# Nanobody replacements at a helical site on YfcL

How does a binder cover a hydrophobic patch ringed by charge? This site on a YfcL family protein from Gammaproteobacteria posed that problem, with aromatic and aliphatic side chains lying among several carboxylates and an arginine.

Target sequence: MIKNLHTIADVYQHLDNLFDQDIDSDTLFASGYLRGLFSSAVSQFADEKQEISTAMIQEVSDKLTKAKTELSPQDNAIVQNFWLALQHGMLN

Starting nanobody: QVQLVESGGGLVQAGGSLRLSCAASGFTSRRLAMGWYRQAPGKQRELVAAIYGDDSTYYGDSVKGRFTISRGNAKNTVYLQMNSLSVEDTAVYYCARSLLVRRSGRIFALRPYWGQGTQVTVSS

Modelled complex:
């Protein structure tokens, strides 16, 4: 279960740890894609110890909504499901 | 800490050649490719060439046959040999280290690490 993602740094560490594991291609793609959107959404914060806020979550969600122009419906669903799981870790 | 250091850029006459180098440090990549992107004034950054962990390569259509990407003896160094240069090749060239995946009919550069870029200017 994804949990204890309280700061920007926690999120990056979780995503980077997945990248180093022997995970399936869908999860690898989703985590890498989400990492890019997340990085863009939090780019205004220099300190990675910054706590995750509702505004950050919304910004990632907005960016993902715009991603429909570059993702197939299947890949969009895969990334959306991963994002929902990541949000659960941010709230718990 | 990952660092990418480009070198070899400069001014060259049309028809000439340049060799760009990129040295990466920080960690051993399991799935990361190394490659070169370029960005000309007023244009979007484009993938020029990439070399994967198994040494397979990719070239953009505009450079195929003229440019060659290769890996040095150290696995974290790549070169871009650019031959038959024209003014259309003028751009800032960026070394990148990223996971390159083909999904949804596109090539995605995930988890990218970028160098600062090196200017290549081709005069006519």
């Amino acid at each position: 279960m994804i949990k204890n993602l309280h700061t920007i740094a926690d999120v990056y560490q979780h995503l980077d740890n997945l990248f180093d594991q022997d995970i399936d291609s869908d999860t690898l793609f989703a985590s890498g894609y989400l990492r890019g959107l997340f990085s863009s959404a939090v780019s205004q914060f220099a300190d990675e110890k910054q706590e995750i806020s509702t505004a950050m979550i919304q910004e990632v969600s907005d960016k993902l909504t715009k991603a429909k122009t570059e993702l197939s419906p299947q890949d969009n669903a895969i990334v959306q499901n991963f994002w929902l799981a990541l949000q659960h870790g941010m709230l718990n | 800490q990952v660092q990418l250091v480009e070198s070899g850029g400069g001014l060259v006459q049309a028809g000439g050649s340049l060799r760009l180098s990129c040295a990466a440090s920080g960690f051993t990549s399991r799935r990361l490719a190394m490659g070169w992107y370029r960005q000309a004034p007023g244009k979007q950054r484009e993938l020029v060439a990439a070399i994967y962990g198994d040494d397979s390569t990719y070239y953009g259509d505009s450079v195929k046959g003229r440019f060659t990407i290769s890996r040095g003896n150290a696995k974290n160094t790549v070169y871009l040999q650019m031959n038959s240069l024209s003014v259309e090749d003028t751009a800032v060239y960026y070394c990148a280290r990223s996971l390159l995946v083909r999904r949804s009919g596109r090539i995605f550069a995930l988890r990218p690490y970028w160098g600062q870029g090196t200017q290549v200017t081709v005069s006519s």

At the start, the binder's CDR3 stretched across target Phe19, Leu28, Phe29 and Tyr33, while CDR1 sat at the Phe19 end. Numbering is sequential along each chain and follows no antibody scheme. All structures and binding effects here are model predictions, and experiments might disagree. Each mutant was built on, and compared with, the incumbent, meaning the best design so far.

## R30S, S104G and L110V

Together, R30S, S104G and L110V came out behind in the prediction. Binder Arg30 had no steady contact, but Ser104 had hydrogen-bonded to target Ser72 and Asp75, and Leu110 had covered target Phe29, Gly32 and Tyr33. Shortening those side chains may have cost contacts, though the mutant could not be placed reliably and no replacement was isolated.

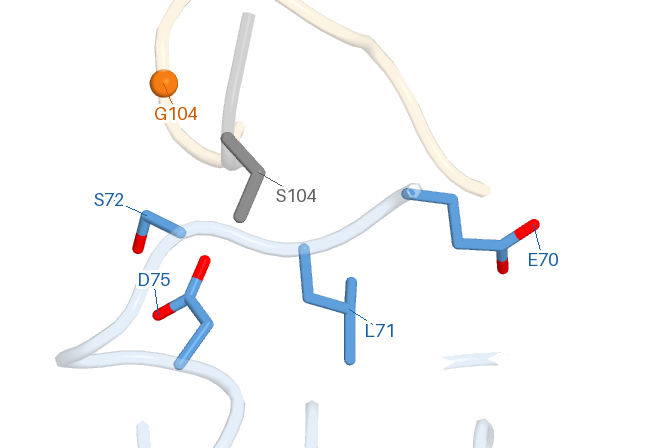
S104G near target Ser72 and Asp75, with the old side chain in gray, the new in orange and target residues in blue. The close-ups each come from a single predicted structure, whose polar contacts are dashed; only those that persist from model to model count as bonds in the text.

## R106F

The predicted effect of R106F was negative. Binder Arg106 had formed a salt bridge with target Glu70. No dependable pose emerged, but a phenyl ring offers a carboxylate neither positive charge nor a hydrogen-bond donor, which plausibly explains the loss.

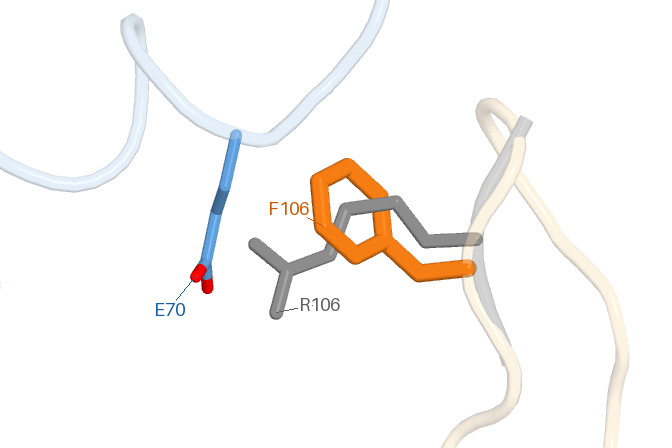
R106F beside target Glu70.

## R31K

R31K was predicted to improve binding, and this mutant became the incumbent. In CDR1, Arg31 had paired with target Asp22 and touched Leu28. Lysine gave up the salt bridge but kept target Leu28, reached Phe19 and hydrogen-bonded to the backbone of Phe19 and Gln21. Its compact ammonium group may have suited those carbonyls better. Elsewhere, binder Leu110 lost contact with target Tyr33.

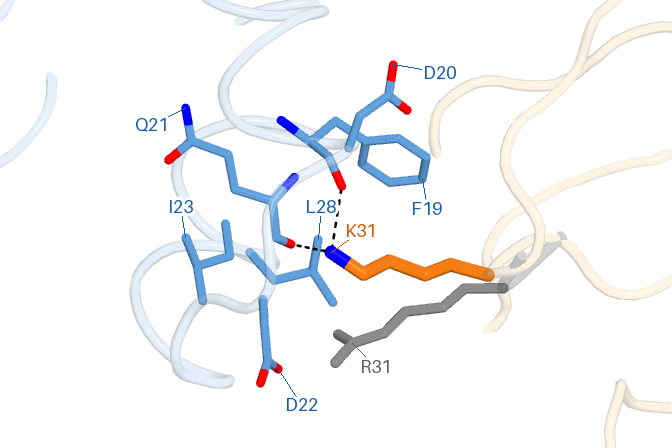
R31K among target Phe19, Gln21, Asp22 and Leu28.

## S104N, L110M and R111V

With S104N, L110M and R111V, the modelled interaction got much weaker. These replacements put at risk the serine's hydrogen bonds, the leucine's fit against target Phe29 and Gly32, and the arginine's salt bridge to target Asp16. The new geometry was uncertain, and the blame could not be divided.

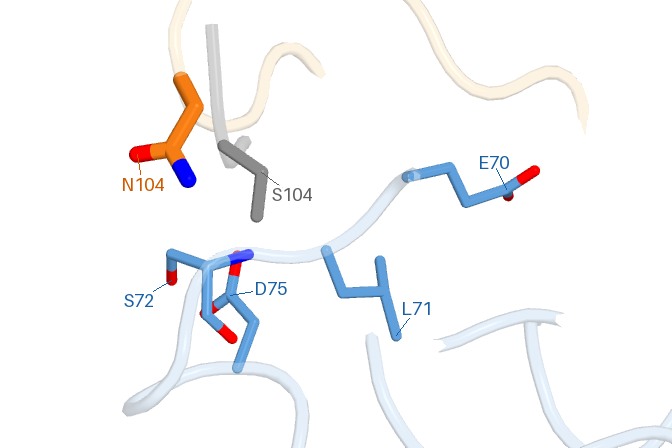
S104N near target Leu71, Ser72 and Asp75.

## L110I

L110I was expected to reduce affinity. Binder Leu110 had rested against target Phe29 and Gly32, whereas isoleucine touched only Gly32. Binder Lys31 also lost its hydrogen bonds to the target backbone. Since the two isomers are similarly hydrophobic, the position of the branch probably mattered.

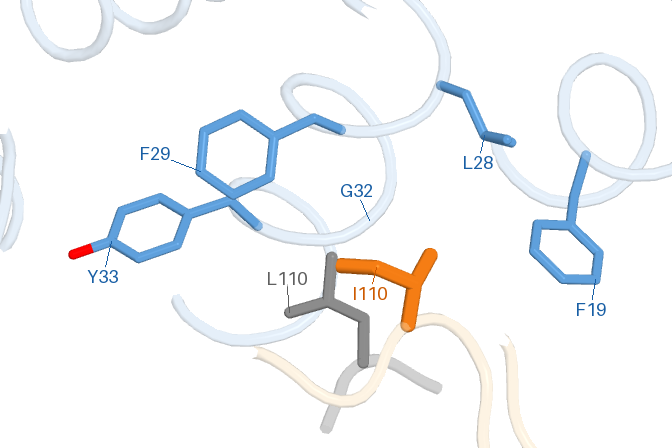
L110I against target Phe29, Gly32 and Tyr33.

## S29I, F108R and L110H

The combination of S29I, F108R and L110H fell far behind in the prediction. Binder Ser29 had touched target Phe19, while binder Phe108 had lain against target Phe29, Tyr33 and Leu71, sharing Phe29 with binder Leu110. Putting polar groups on this hydrophobic surface was a likely cost, although no trustworthy complex was available to show it.

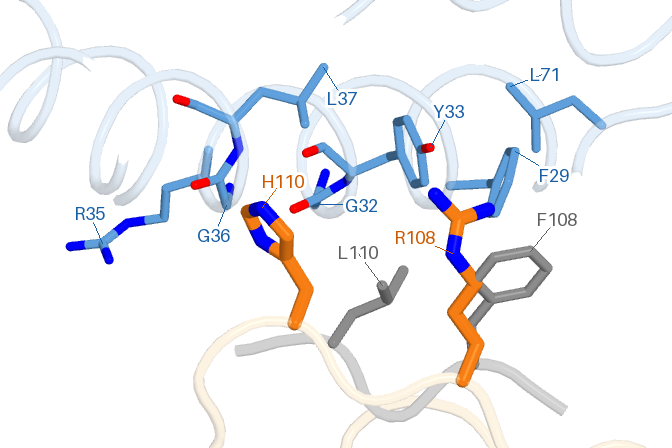
F108R and L110H laid onto the earlier design's pose, near target Phe29, Gly32, Tyr33 and Leu71.

## S104D

S104D alone had a strongly negative predicted effect. Binder Ser104 had nestled against target Leu71 and Ser72, hydrogen-bonding to Ser72 and Asp75. The mutant's placement was unresolved, but aspartate would remove a hydroxyl donor and bring a negative charge up to target Asp75, probably a poor trade.

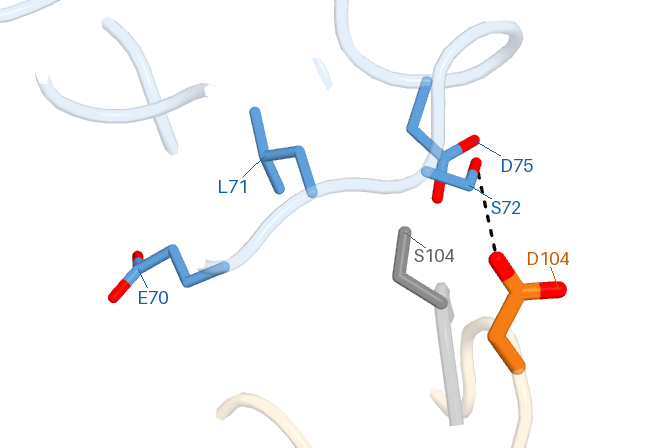
S104D beside target Glu70, Ser72 and Asp75.

## R111Y

R111Y strengthened the modelled interaction and joined Lys31 in the incumbent. Binder Arg111 had bridged to target Asp16 and touched Phe19, but lay close to the like charge of target Arg35. Tyrosine contacted target Leu15, Phe19, Ser31, Gly32 and Arg35, with hydrogen bonds to Ser31 and the backbones of Leu15 and Gly32.

Binder Phe108, Leu110 and Pro112 gained contacts with target Glu70, Tyr33 and Gly36, respectively, while binder Lys31 and Ser104 lost some of theirs. Broader packing and less repulsion may have outweighed the missing salt bridge.

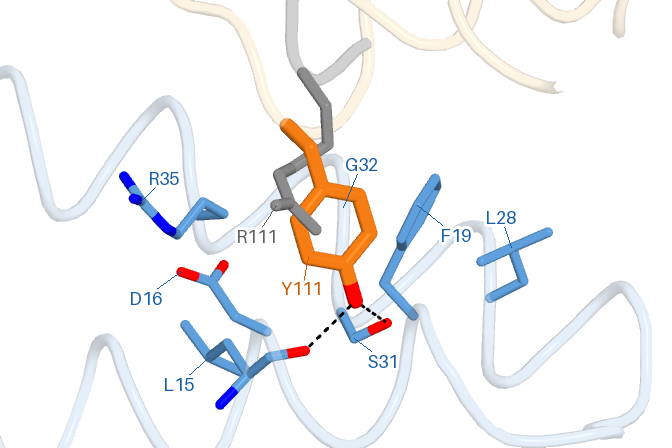
R111Y among target Leu15, Asp16, Phe19, Ser31 and Arg35.

## V101I

On this background, V101I was predicted to impair binding. Both valine and the slightly larger isoleucine leaned on target Phe29 from CDR3, so the contacts did not explain the difference.

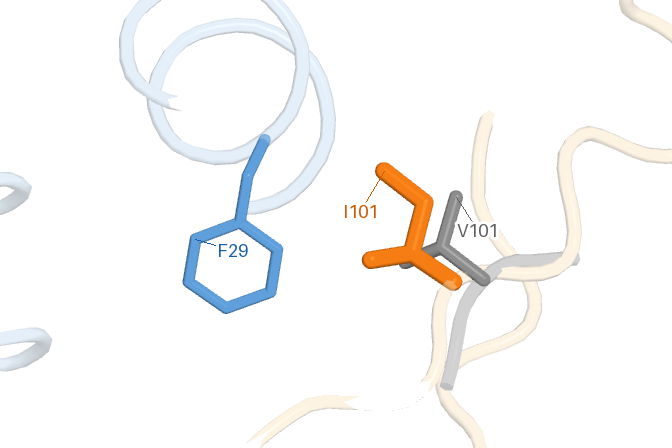
V101I next to target Phe29.

## L99F, R106N and L110P

A mutant carrying L99F, R106N and L110P was expected to reduce affinity sharply. It enlarged a residue that had touched target Phe19 and Leu28, removed the charge facing target Glu70, and put a backbone-constraining proline in CDR3. Any of these could have contributed, and no clear binding mode was found.

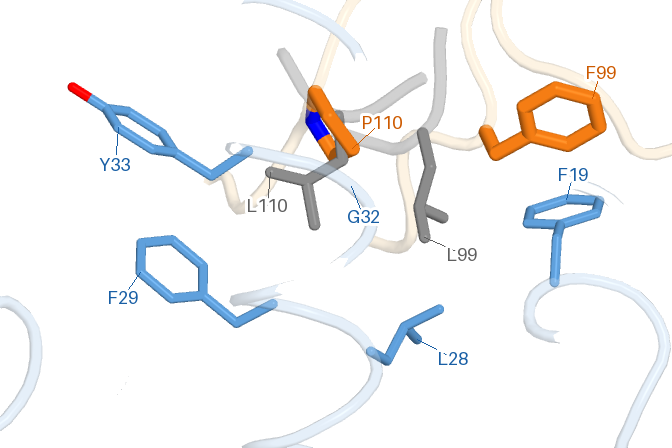
L99F and L110P laid onto the earlier design's pose, near target Phe19, Leu28, Phe29 and Tyr33.

## Y111I

The modelled interaction became far weaker with Y111I. Binder Tyr111 had spanned target Leu15 to Arg35. Isoleucine gave no reliable pose, and it can supply neither tyrosine's ring and hydroxyl nor arginine's salt bridge. This position seemed to need reach and a polar tip.

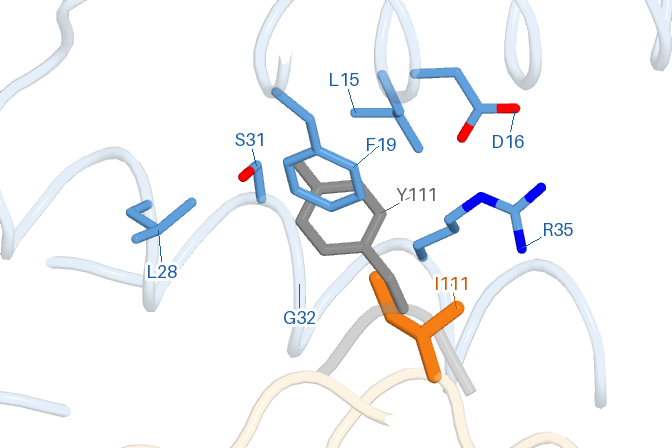
Y111I near target Leu15, Phe19, Ser31 and Arg35.

## R106K

R106K came out about level in the prediction, so the incumbent kept arginine. The salt bridge to target Glu70 gave way to a hydrogen bond with that residue's backbone. Set beside the phenylalanine result, this suggested that either long, positive side chain could serve here.

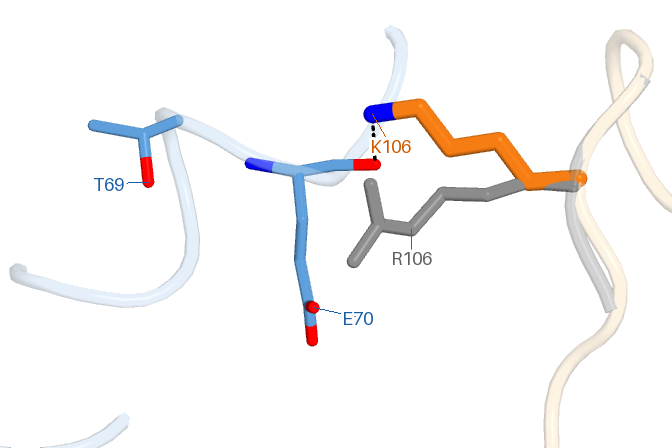
R106K beside target Thr69 and Glu70.

## F108Y, L110I and Y113R

F108Y, L110I and Y113R together were predicted to impair binding severely. Binder Phe108 acquired a hydroxyl in largely hydrophobic surroundings, while Tyr113 had only grazed target Asp16 and Arg35. L110I had already been unfavorable alone on an earlier incumbent, but its share here was unknown, as was the mutant's bound geometry.

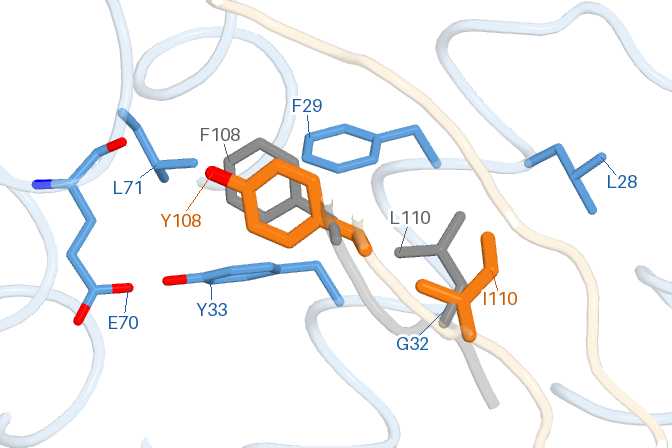
F108Y and L110I near target Phe29, Gly32, Tyr33 and Leu71.

## R103N

For R103N, the predicted effect was large and negative. Binder Arg103 had formed salt bridges with target Asp26 and Asp75 while lying along Phe29. The mutant had no well-defined pose, but a short, neutral asparagine presumably could not link those acids.

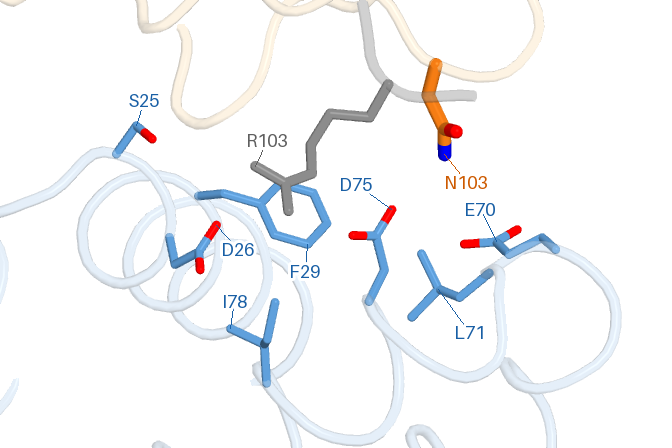
R103N among target Asp26, Phe29 and Asp75.

## G53N, V101I and Y111R

Combining G53N, V101I and Y111R was expected to enhance affinity, and all three entered the incumbent. In CDR2, neither Gly53 nor Asn53 made a steady target contact. Binder Ile101 now reached target Leu28 as well as Phe29, and Arg111 recovered its bridge to target Asp16, again near Arg35. Binder Lys31 and Ser104 regained contacts, while Leu99 lost target Phe19 and Pro112 lost target Gly36.

V101I alone had ranked lower, and Y111R undid an earlier gain. The replacements may have depended on one another, or Asn53 may have acted indirectly; the contacts did not settle it.

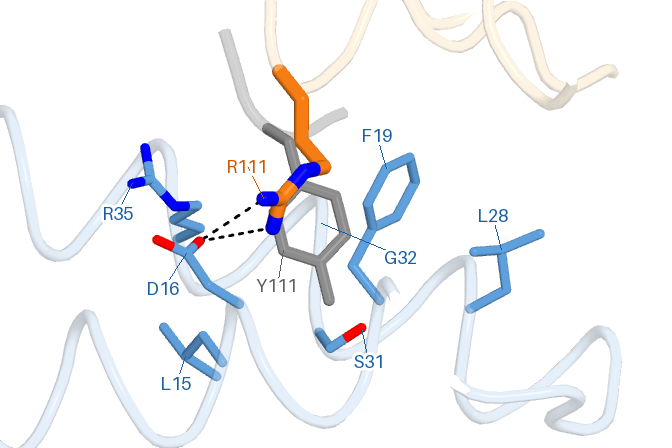
Y111R near target Asp16, Phe19 and Arg35.

## L32D, I101P and S104T

The mutant with L32D, I101P and S104T came out far behind in the prediction. It put a charge where binder Leu32 had met target Phe19, a proline where Ile101 had covered target Leu28 and Phe29, and an extra methyl into the serine's hydrogen-bond network. Each was a plausible cost, but none was tested alone and the complex could not be modelled with confidence.

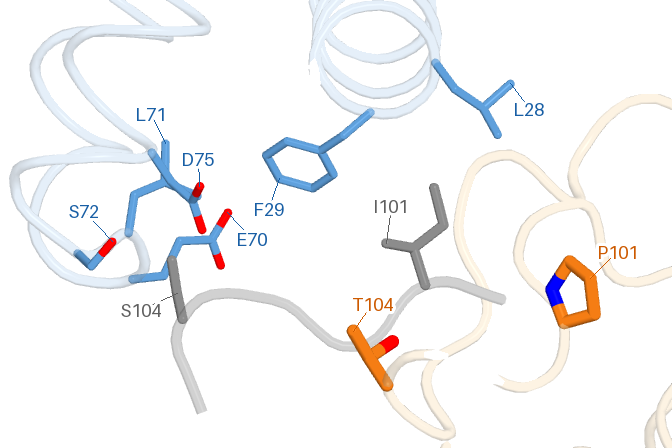
S104T and I101P laid onto the earlier design's pose, near target Leu28, Phe29, Ser72 and Asp75.

## What this target wants from a binder

The best design overall carried R31K, G53N and V101I. It came out far ahead of the start in the prediction, with moderate confidence in its modelled interface.

Final nanobody: QVQLVESGGGLVQAGGSLRLSCAASGFTSRKLAMGWYRQAPGKQRELVAAIYNDDSTYYGDSVKGRFTISRGNAKNTVYLQMNSLSVEDTAVYYCARSLLIRRSGRIFALRPYWGQGTQVTVSS

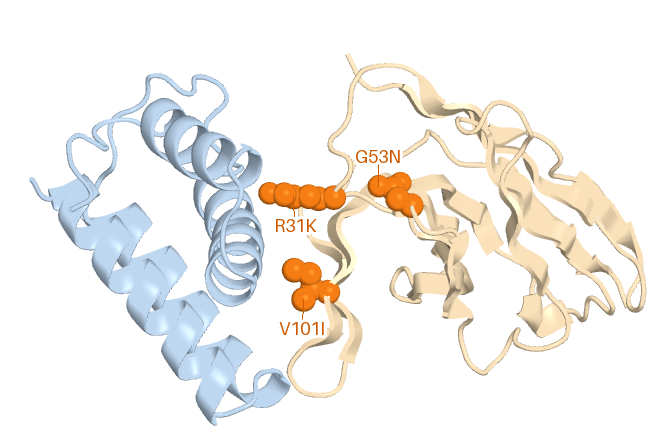
The final complex, with the target in pale blue, the binder in pale orange and side chains that differ from the start as orange spheres.

The predictions favored a hydrophobic center, with binder Leu32, Leu99, Ile101, Phe108 and Leu110 covering target Phe19, Leu28, Phe29 and Tyr33. Shape appeared to count: leucine beat isoleucine at 110, and isoleucine at 101 advanced only alongside other replacements.

Around that center, they favored binder Arg103 between target Asp26 and Asp75, a small hydroxyl donor in Ser104, arginine or lysine at 106 facing target Glu70, and Lys31 against the target backbone. Position 111 suited a long side chain with a polar end, either tyrosine or, in the final combination, arginine.

The clearest things to avoid, judging by predictions for single replacements, were an acid at 104, a short neutral residue at 103 and isoleucine at 111, followed by phenylalanine at 106. Prolines and charges in the hydrophobic center also looked unfavorable, although they appeared only in combinations.